# Editing a minibinder against an N-acetyltransferase domain-containing protein

Our target was an N-acetyltransferase domain-containing protein.

Target sequence: MSFQIREATIDDIDALCSLTKELKGSSISYEDMNNRLQFVQMSPFDFLYVYEEEETIFGLLGFRIRENLEDVTRYGEISIISVDSTIRRKGIGQVLMDYAEQLAKTHNCIGTWLVSGTNRLEAHPFYKKLGYEVNGYRFVKYF

Starting binder: ELEKYKKVYLFAFAKFEDGEVKSSIALLVVKKDGKWVASYVSNGIPKEINSAKTLEDLKKKFEDEGYKVAVVPLKQ

In silico complex, binder last:
């Protein structure tokens, strides 16, 4: 068996839409996903990767470099991570997280962080096993 | 730091056993003094793990240790 991690391309949009739907339960249109992909491709601080086995995409990883203006520090944000629920192979999420952490380190980030909503409690043991700690609240206001 | 290298890669490594990931690591790979050097970056300091004359040879060294290897170019 072989696998590949590579940057997402326009040919991946259907897989990206499918994997984000699995995570959120709602769909992003092809056009909206294409616009997001173009933004990521032009940004030196945003990354979108796919995990592929034998030409089939089974996972995605979104990553952002966050500069702190108040402190001269950098964090790597894992903005999205999703693994196809039909795949029987365990540990793909760990591969993607290990990749993201090294990516952050190579960009001189002092750490990585992510937001896992209260509706994702089943994922919290996974992050805690990888050494993540809960240290704050996300406050949200919709317009 | 990455700006001083013309081409930068991450190699993502995984060992699989019975359909499960047994170990996983990612290393920074840059060309330095005529060789491709794989390093683990900690506290902003790369520590060399392995090197080879070509990317393919470097990949093969890890494959010979039982890893599956993904070669990922990074944005410059």
């Amino acid at each position: 068996m072989s696998f590949q991690i590579r940057e997402a391309t326009i040919d991946d949009i259907d897989a990206l839409c499918s994997l984000t739907k699995e995570l959120k339960g709602s769909s992003i249109s092809y056009e909206d996903m294409n616009n997001r992909l173009q933004f990521v491709q032009m940004s030196p601080f945003d990354f979108l990767y796919v995990y592929e086995e034998e030409e089939t995409i089974f996972g995605l990883l979104g990553f952002r470099i966050r500069e702190n203006l108040e402190d001269v520090t950098r964090y790597g944000e894992i903005s999205i991570i999703s693994v196809d629920s039909t795949i029987r192979r365990k540990g793909i999420g760990q591969v993607l997280m290990d990749y993201a952490e090294q990516l952050a380190k190579t960009h001189n980030c002092i750490g990585t962080w992510l937001v896992s909503g209260t509706n994702r409690l089943e994922a919290h043991p996974f992050y805690k096993k990888l050494g993540y700690e809960v240290n704050g609240y996300r406050f949200v206001k919709y317009f | 730091e990455l700006e001083k290298y013309k081409k930068v890669y991450l190699f993502a490594f995984a060992k699989f056993e019975d359909g499960e990931v047994k170990s996983s690591i990612a290393l920074l790979v840059v060309k330095k003094d005529g060789k491709w050097v794989a390093s683990y970056v900690s506290n902003g300091i790369p520590k060399e793990i392995n090197s080879a004359k070509t990317l393919e040879d470097l990949k093969k060294k890890f494959e010979d240790e039982g890893y599956k290897v993904a070669v990922v170019p990074l944005k410059q």

Every structure and outcome here was computed from a model of the interface, and none was measured.

## Trial 1: Ala26Glu

We began with Ala26Glu, which scored far below the starting design. From the binder's second strand, Ala26 had rested against Tyr99 and Gln102 on a target helix. With glutamate, the complex could not be modelled reliably. A long, charged side chain probably lacked room there, and the target's nearby Asp98 may have repelled it. The starting design remained the running best, on which the next edit was made.

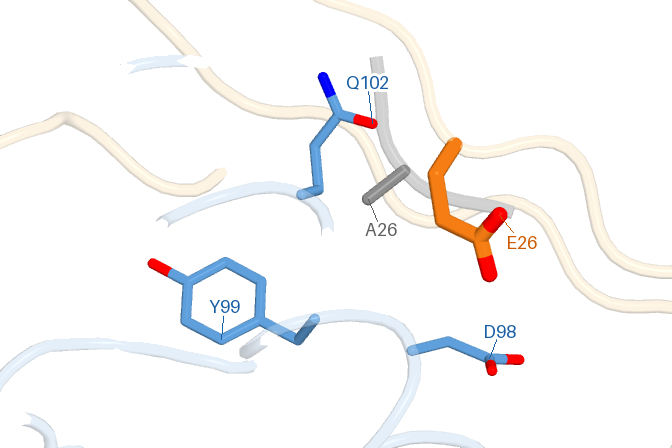
Ala26Glu beside the target's Asp98, Tyr99 and Gln102, with the old side chain gray, the new one orange and target residues blue. The close-ups each come from a single predicted structure, whose polar contacts are dashed; the description keeps to bonds found in a majority of the models.

## Trial 2: Ala70Asn

Ala70Asn was predicted to be harmful and was dropped. Ala70, in the binder's fifth strand, had lain against Phe3 and Gln4 of a target strand. The variant's placement was uncertain, so we can only infer that asparagine was too bulky for a spot where the two strands came close.

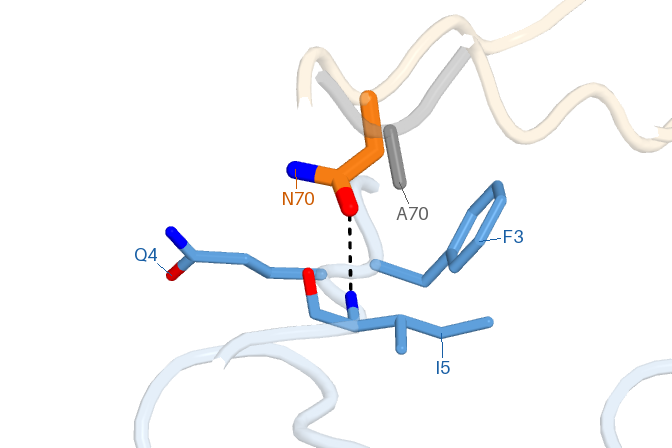
Ala70Asn with the target's Phe3, Gln4 and Ile5.

## Trial 3: Leu74Ser

Leu74Ser underperformed the running best in silico. Leu74, in a loop near the binder's C-terminus, had made a hydrophobic contact with the target's Leu103. No trustworthy arrangement emerged for the variant, but a small, polar serine would presumably have left that greasy surface uncovered. Leucine stayed.

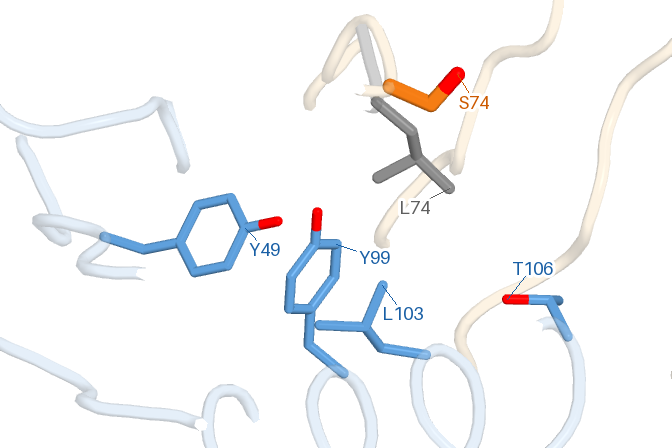
Leu74Ser with the target's Tyr49, Tyr99, Leu103 and Thr106.

## Trial 4: Leu2Phe

Leu2Phe was predicted to be harmless, though it brought no gain and was not kept. From the binder's N-terminal loop, leucine and phenylalanine both touched the target's Thr106 and His107. This spot apparently had room for a ring but no particular use for one.

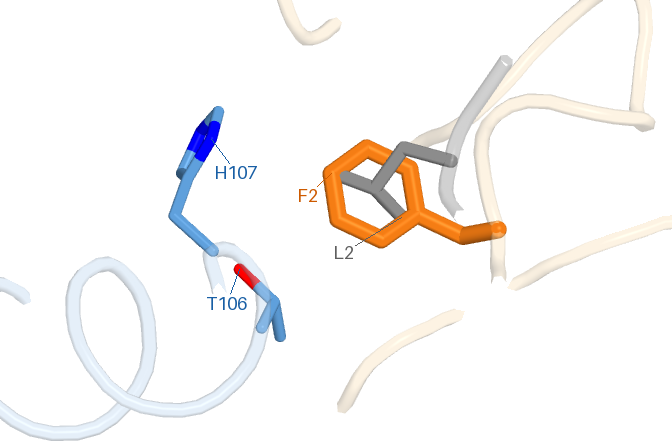
Leu2Phe with the target's Thr106 and His107.

## Trial 5: Leu10Phe

Leu10Phe was computed to be unfavorable, and we left it behind. Leu10, in the binder's first strand, had nestled among Tyr99, Gln102 and Leu103 of the target helix. With phenylalanine, the model could not settle on a binding mode. Both residues are hydrophobic, so the likely trouble was the size and shape of the rigid ring.

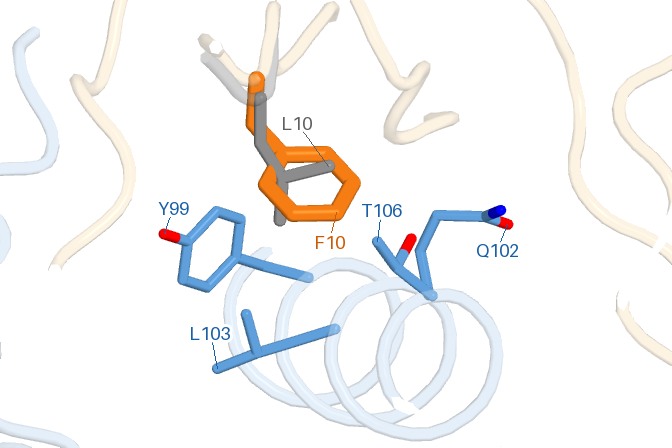
Leu10Phe with the target's Tyr99, Gln102, Leu103 and Thr106.

## Trial 6: Ala14Leu

With Ala14Leu, predicted affinity was much lower, and the edit was discarded. Ala14, farther along the first strand, had sat against the target's Phe3. The variant could not be positioned with confidence. A methyl group may have been all that fitted beside that ring, with leucine holding the two surfaces apart.

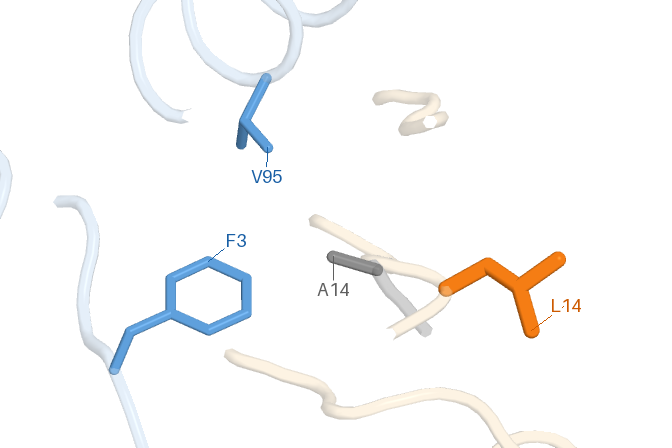
Ala14Leu laid onto the earlier design's pose, with the target's Phe3 and Val95.

## Trial 7: Leu28Gln

Leu28Gln scored below the running best. Leu28, in the second strand, had leaned on the target's Thr106, whereas glutamine only grazed Thr106 and Gln102. Elsewhere, the binder's Leu74 picked up Thr106, and its Ala26 lost Tyr99. Trading a snug nonpolar contact for a loose polar one probably accounted for the drop. Leu28 was retained.

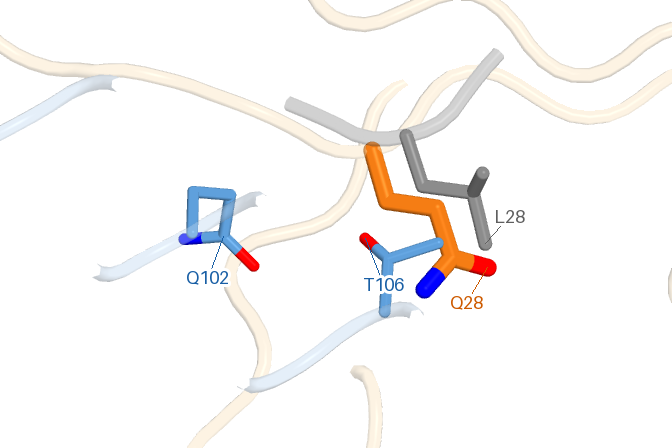
Leu28Gln with the target's Gln102 and Thr106.

## Trial 8: Ala12Pro

Ala12Pro was predicted to be harmful and went no further. Ala12, in the first strand, had only brushed the target's Phe3, Ile5 and Tyr99, yet replacing it left the docking in doubt. Proline lacks a backbone NH and restricts the chain's angles, so it may have distorted a strand that carried several interface residues.

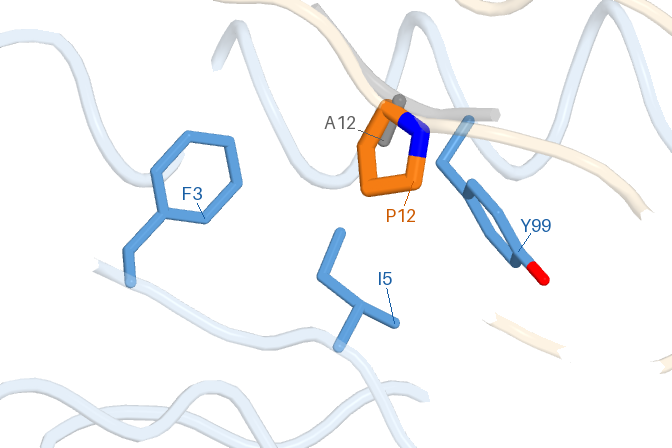
Ala12Pro with the target's Phe3, Ile5 and Tyr99.

## Trial 9: Val21Arg

Val21Arg underperformed by a wide margin in silico. Val21, in the second strand, had done two jobs: its backbone hydrogen-bonded to the backbone of the target's Lys90, and it fitted against Gly91 and Val95. The arginine variant yielded no dependable complex. Its long, positive side chain probably suited neither that compact nonpolar site nor the neighboring basic loop. Valine stayed.

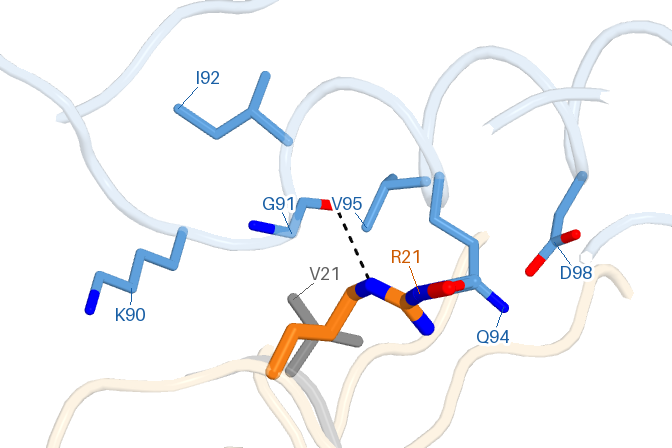
Val21Arg with the target's Lys90, Gly91, Ile92, Gln94, Val95 and Asp98.

## Trial 10: Leu10Ile

Leu10Ile outperformed the starting design in silico and became the running best. Isoleucine met the same target residues as leucine had: Tyr99, Gln102 and Leu103. Around it, the binder's Val41 gained a backbone hydrogen bond to the target's Lys105, while Ala26 lost its contact with Tyr99, Tyr40 with Gln102, and Val72 with Tyr49.

That mixed exchange did not explain the gain by itself. Isoleucine branches close to the backbone and favors strands, so it may have steadied the sheet while preserving the hydrophobic contact, without the bulk of phenylalanine.

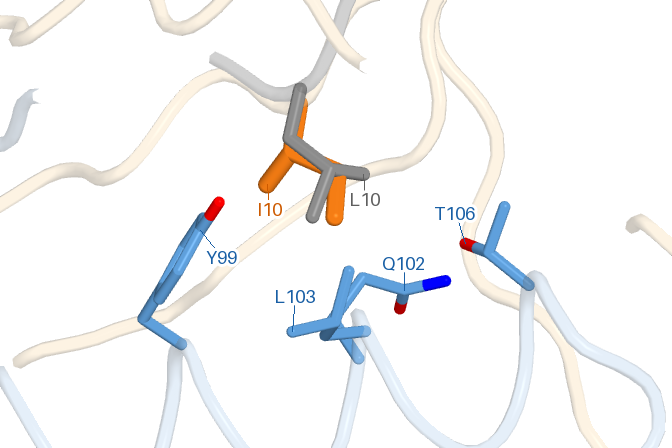
Leu10Ile with the target's Tyr99, Gln102, Leu103 and Thr106.

## Trial 11: Ala12Arg

Ala12Arg, made on the design carrying Ile10, scored far below the running best and was rejected. Ala12 had been in faint contact with the target's Phe3 and Ile5, and the arginine variant had no credible placement. Arginine would probably have pushed bulk and charge into a hydrophobic recess. Together with the proline result, this suggested that the position needed something small and compatible with a strand.

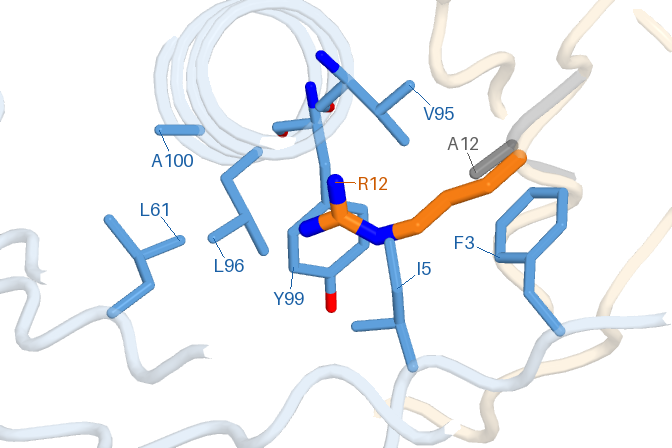
Ala12Arg laid onto the earlier design's pose, with the target's Phe3, Ile5, Leu61, Val95, Leu96, Tyr99 and Ala100.

## Trial 12: Lys47Glu

Predicted affinity was higher with Lys47Glu, which joined Ile10 in the running best. Neither lysine nor glutamate, in the binder's fourth strand, made a lasting contact with the target. Elsewhere, though, the binder's Phe16 reached the target's Arg89, and Gly19 formed a backbone-to-backbone hydrogen bond with Lys90. The effect was presumably indirect. Reversing a charge on this lysine-rich binder may have eased repulsion within it or with the target's basic loop.

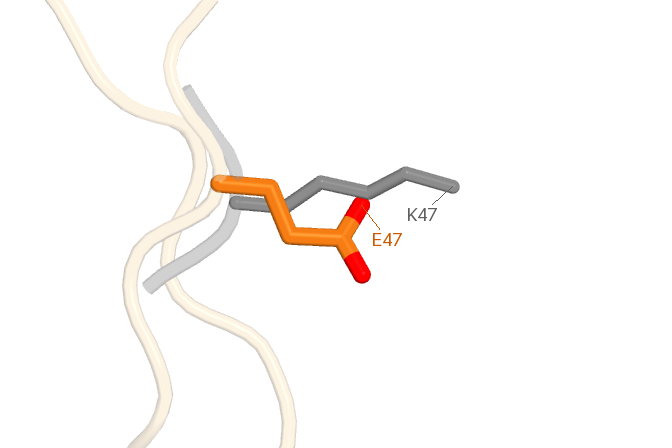
Lys47Glu, with no target residue close enough to be drawn.

## Trial 13: Asn50Asp

Asn50Asp scored about level with the running best and was not carried forward. This position also lay in the fourth strand, and neither residue engaged the target consistently. So adding negative charge away from the interface was no general recipe for improvement.

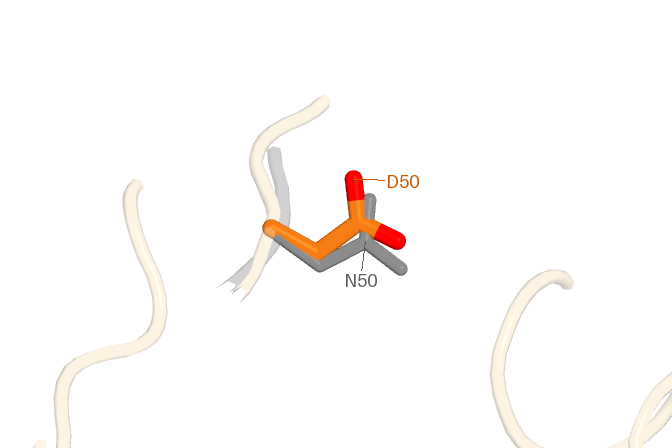
Asn50Asp, with no target residue near enough to appear.

## Trial 14: Ser24His

Ser24His was computed to be strongly unfavorable. Ser24, in the second strand, had hydrogen-bonded to Asp98 on the target helix. With histidine, the binder's position became uncertain. Histidine can donate a hydrogen bond too, but its ring was probably too large for a gap that a short hydroxyl side chain had bridged. We kept serine.

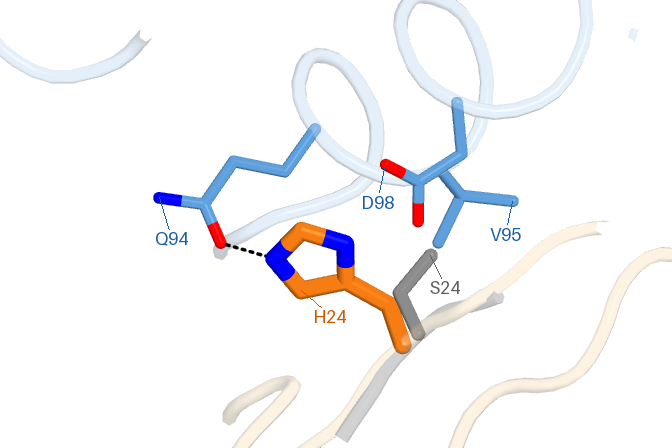
Ser24His with the target's Gln94, Val95 and Asp98.

## Trial 15: Val41Trp

Val41Trp underperformed in silico and was set aside. Val41, in the third strand, had touched both Gln102 and Lys105 of the target, while tryptophan kept only Lys105. The backbone hydrogen bond between the binder's Gly19 and the target's Lys90 also disappeared. The large ring may have shifted the binder enough to loosen the far end of the interface.

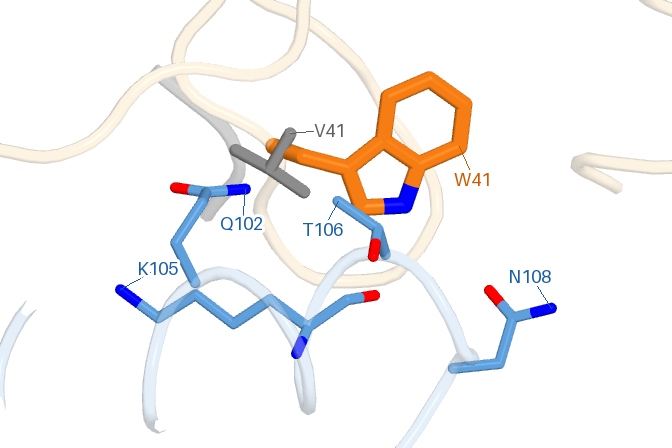
Val41Trp with the target's Gln102, Lys105, Thr106 and Asn108.

## Trial 16: Phe16Leu

Phe16Leu lowered the predicted affinity, so phenylalanine stayed. From the first strand, Phe16 had spanned the target's Met1, Phe3, Arg89 and Ile92. Leucine merely skimmed Met1, and again the binder's Gly19 lost its hydrogen bond to Lys90. Hydrophobicity alone was apparently insufficient here: the broad ring seemed necessary to reach from the target's N-terminus to its loop and helix.

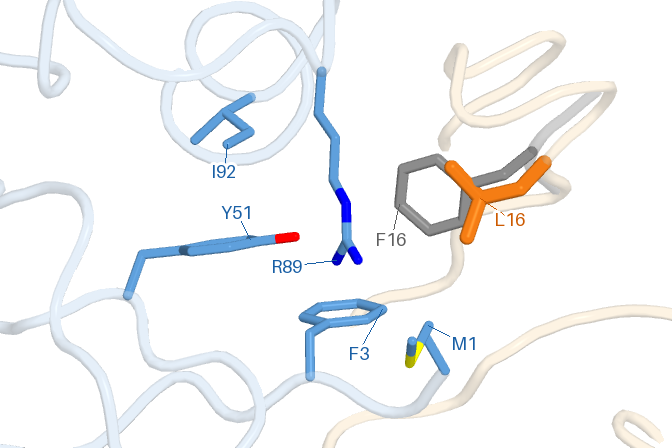
Phe16Leu with the target's Met1, Phe3, Tyr51, Arg89 and Ile92.

## Trial 17: Ala70Val

Ala70Val was predicted to be very harmful and was not adopted. Alanine had still been lying against the target's Phe3 and Gln4, and valine left the complex without a reliable model. A polar replacement and a nonpolar one had now both fared poorly, which pointed to size as the likely constraint.

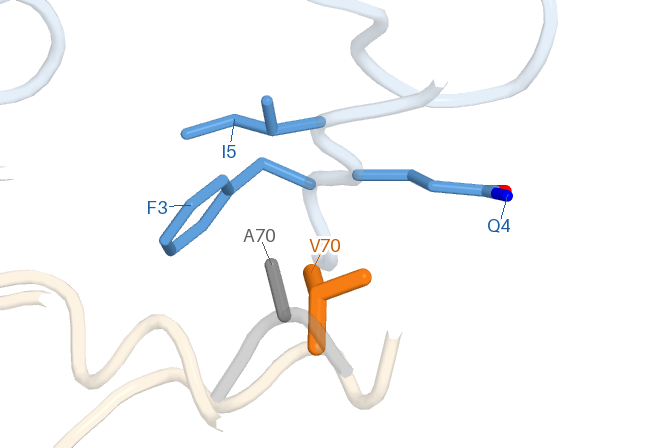
Ala70Val laid onto the earlier design's pose, with the target's Phe3, Gln4 and Ile5.

## Trial 18: Phe13Leu

Phe13Leu was computed to be favorable, and it entered the running best alongside Ile10 and Glu47. Neither residue at this first-strand position held a contact with the target, and the only change was that the binder's Leu2 left Thr106. The contacts did not explain the improvement. Because side chains alternate along a strand, residue 13 probably faced away from the target, where leucine may have suited the binder's own packing.

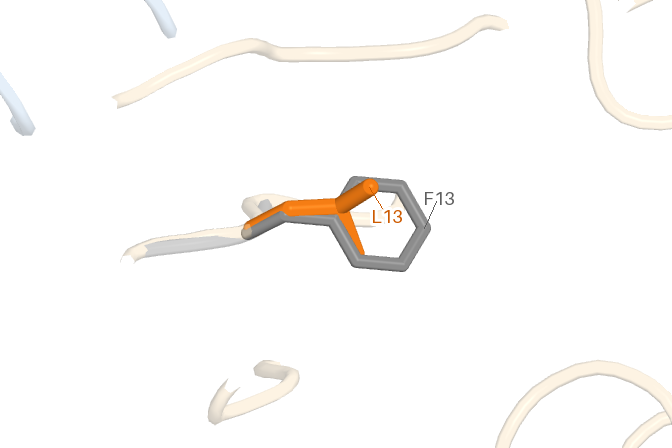
Phe13Leu, with no target residue close enough to be shown.

## Trial 19: Ile10Ser

Ile10Ser scored far below the running best, and isoleucine was retained. Where Ile10 had fitted against the target's Tyr99, Gln102 and Leu103, serine kept only a glancing contact with Tyr99. It probably left that patch of the helix unfilled. Across the variants here, a medium-sized aliphatic side chain fared better than either a ring or a small polar group.

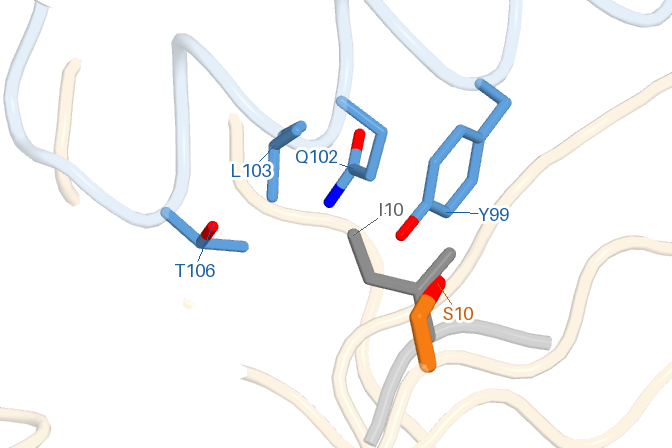
Ile10Ser with the target's Tyr99, Gln102, Leu103 and Thr106.

## The resulting design

The best design overall carried Leu10Ile + Lys47Glu + Phe13Leu. It far outperformed the starting design in silico, and its interface was predicted with confidence.

Final binder: ELEKYKKVYIFALAKFEDGEVKSSIALLVVKKDGKWVASYVSNGIPEEINSAKTLEDLKKKFEDEGYKVAVVPLKQ

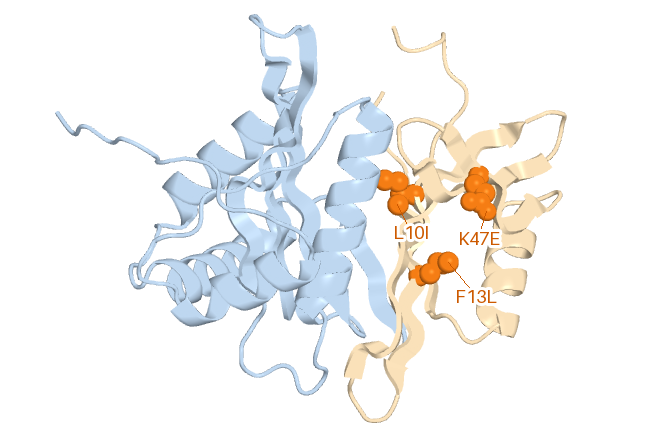
The whole final complex, with the target pale blue, the binder pale orange and the side chains that differ from the start as orange spheres.

## What this target wants from a binder

The predictions favored a sheet laid closely across the target's N-terminal strand and the helix running through Val95 to Thr106. Against the helix, they preferred moderate aliphatic side chains. Isoleucine did best at binder position 10, facing Tyr99, Gln102 and Leu103. Val21 by Val95, Val41 by Lys105, Leu74 by Leu103 and leucine at position 28 each scored above the replacement tried.

Around the target's Phe3, the predictions favored one broad ring, the binder's Phe16, with alanines at positions 12, 14 and 70. Small residues were also preferred at Ala26, facing Gln102, and at Ser24, which hydrogen-bonded to Asp98. Backbone hydrogen bonds from the binder's Gly19 and Val21 to Lys90, and from Val41 to Lys105, secured both ends of the modelled interface.

Away from the target, Glu47 and Leu13 were predicted to help, for reasons that remained uncertain. At the interface, the predictions argued against adding bulk or charge where the surfaces already met, putting proline in the first strand, shrinking the ring at position 16, or trading hydrophobic contacts for polar side chains.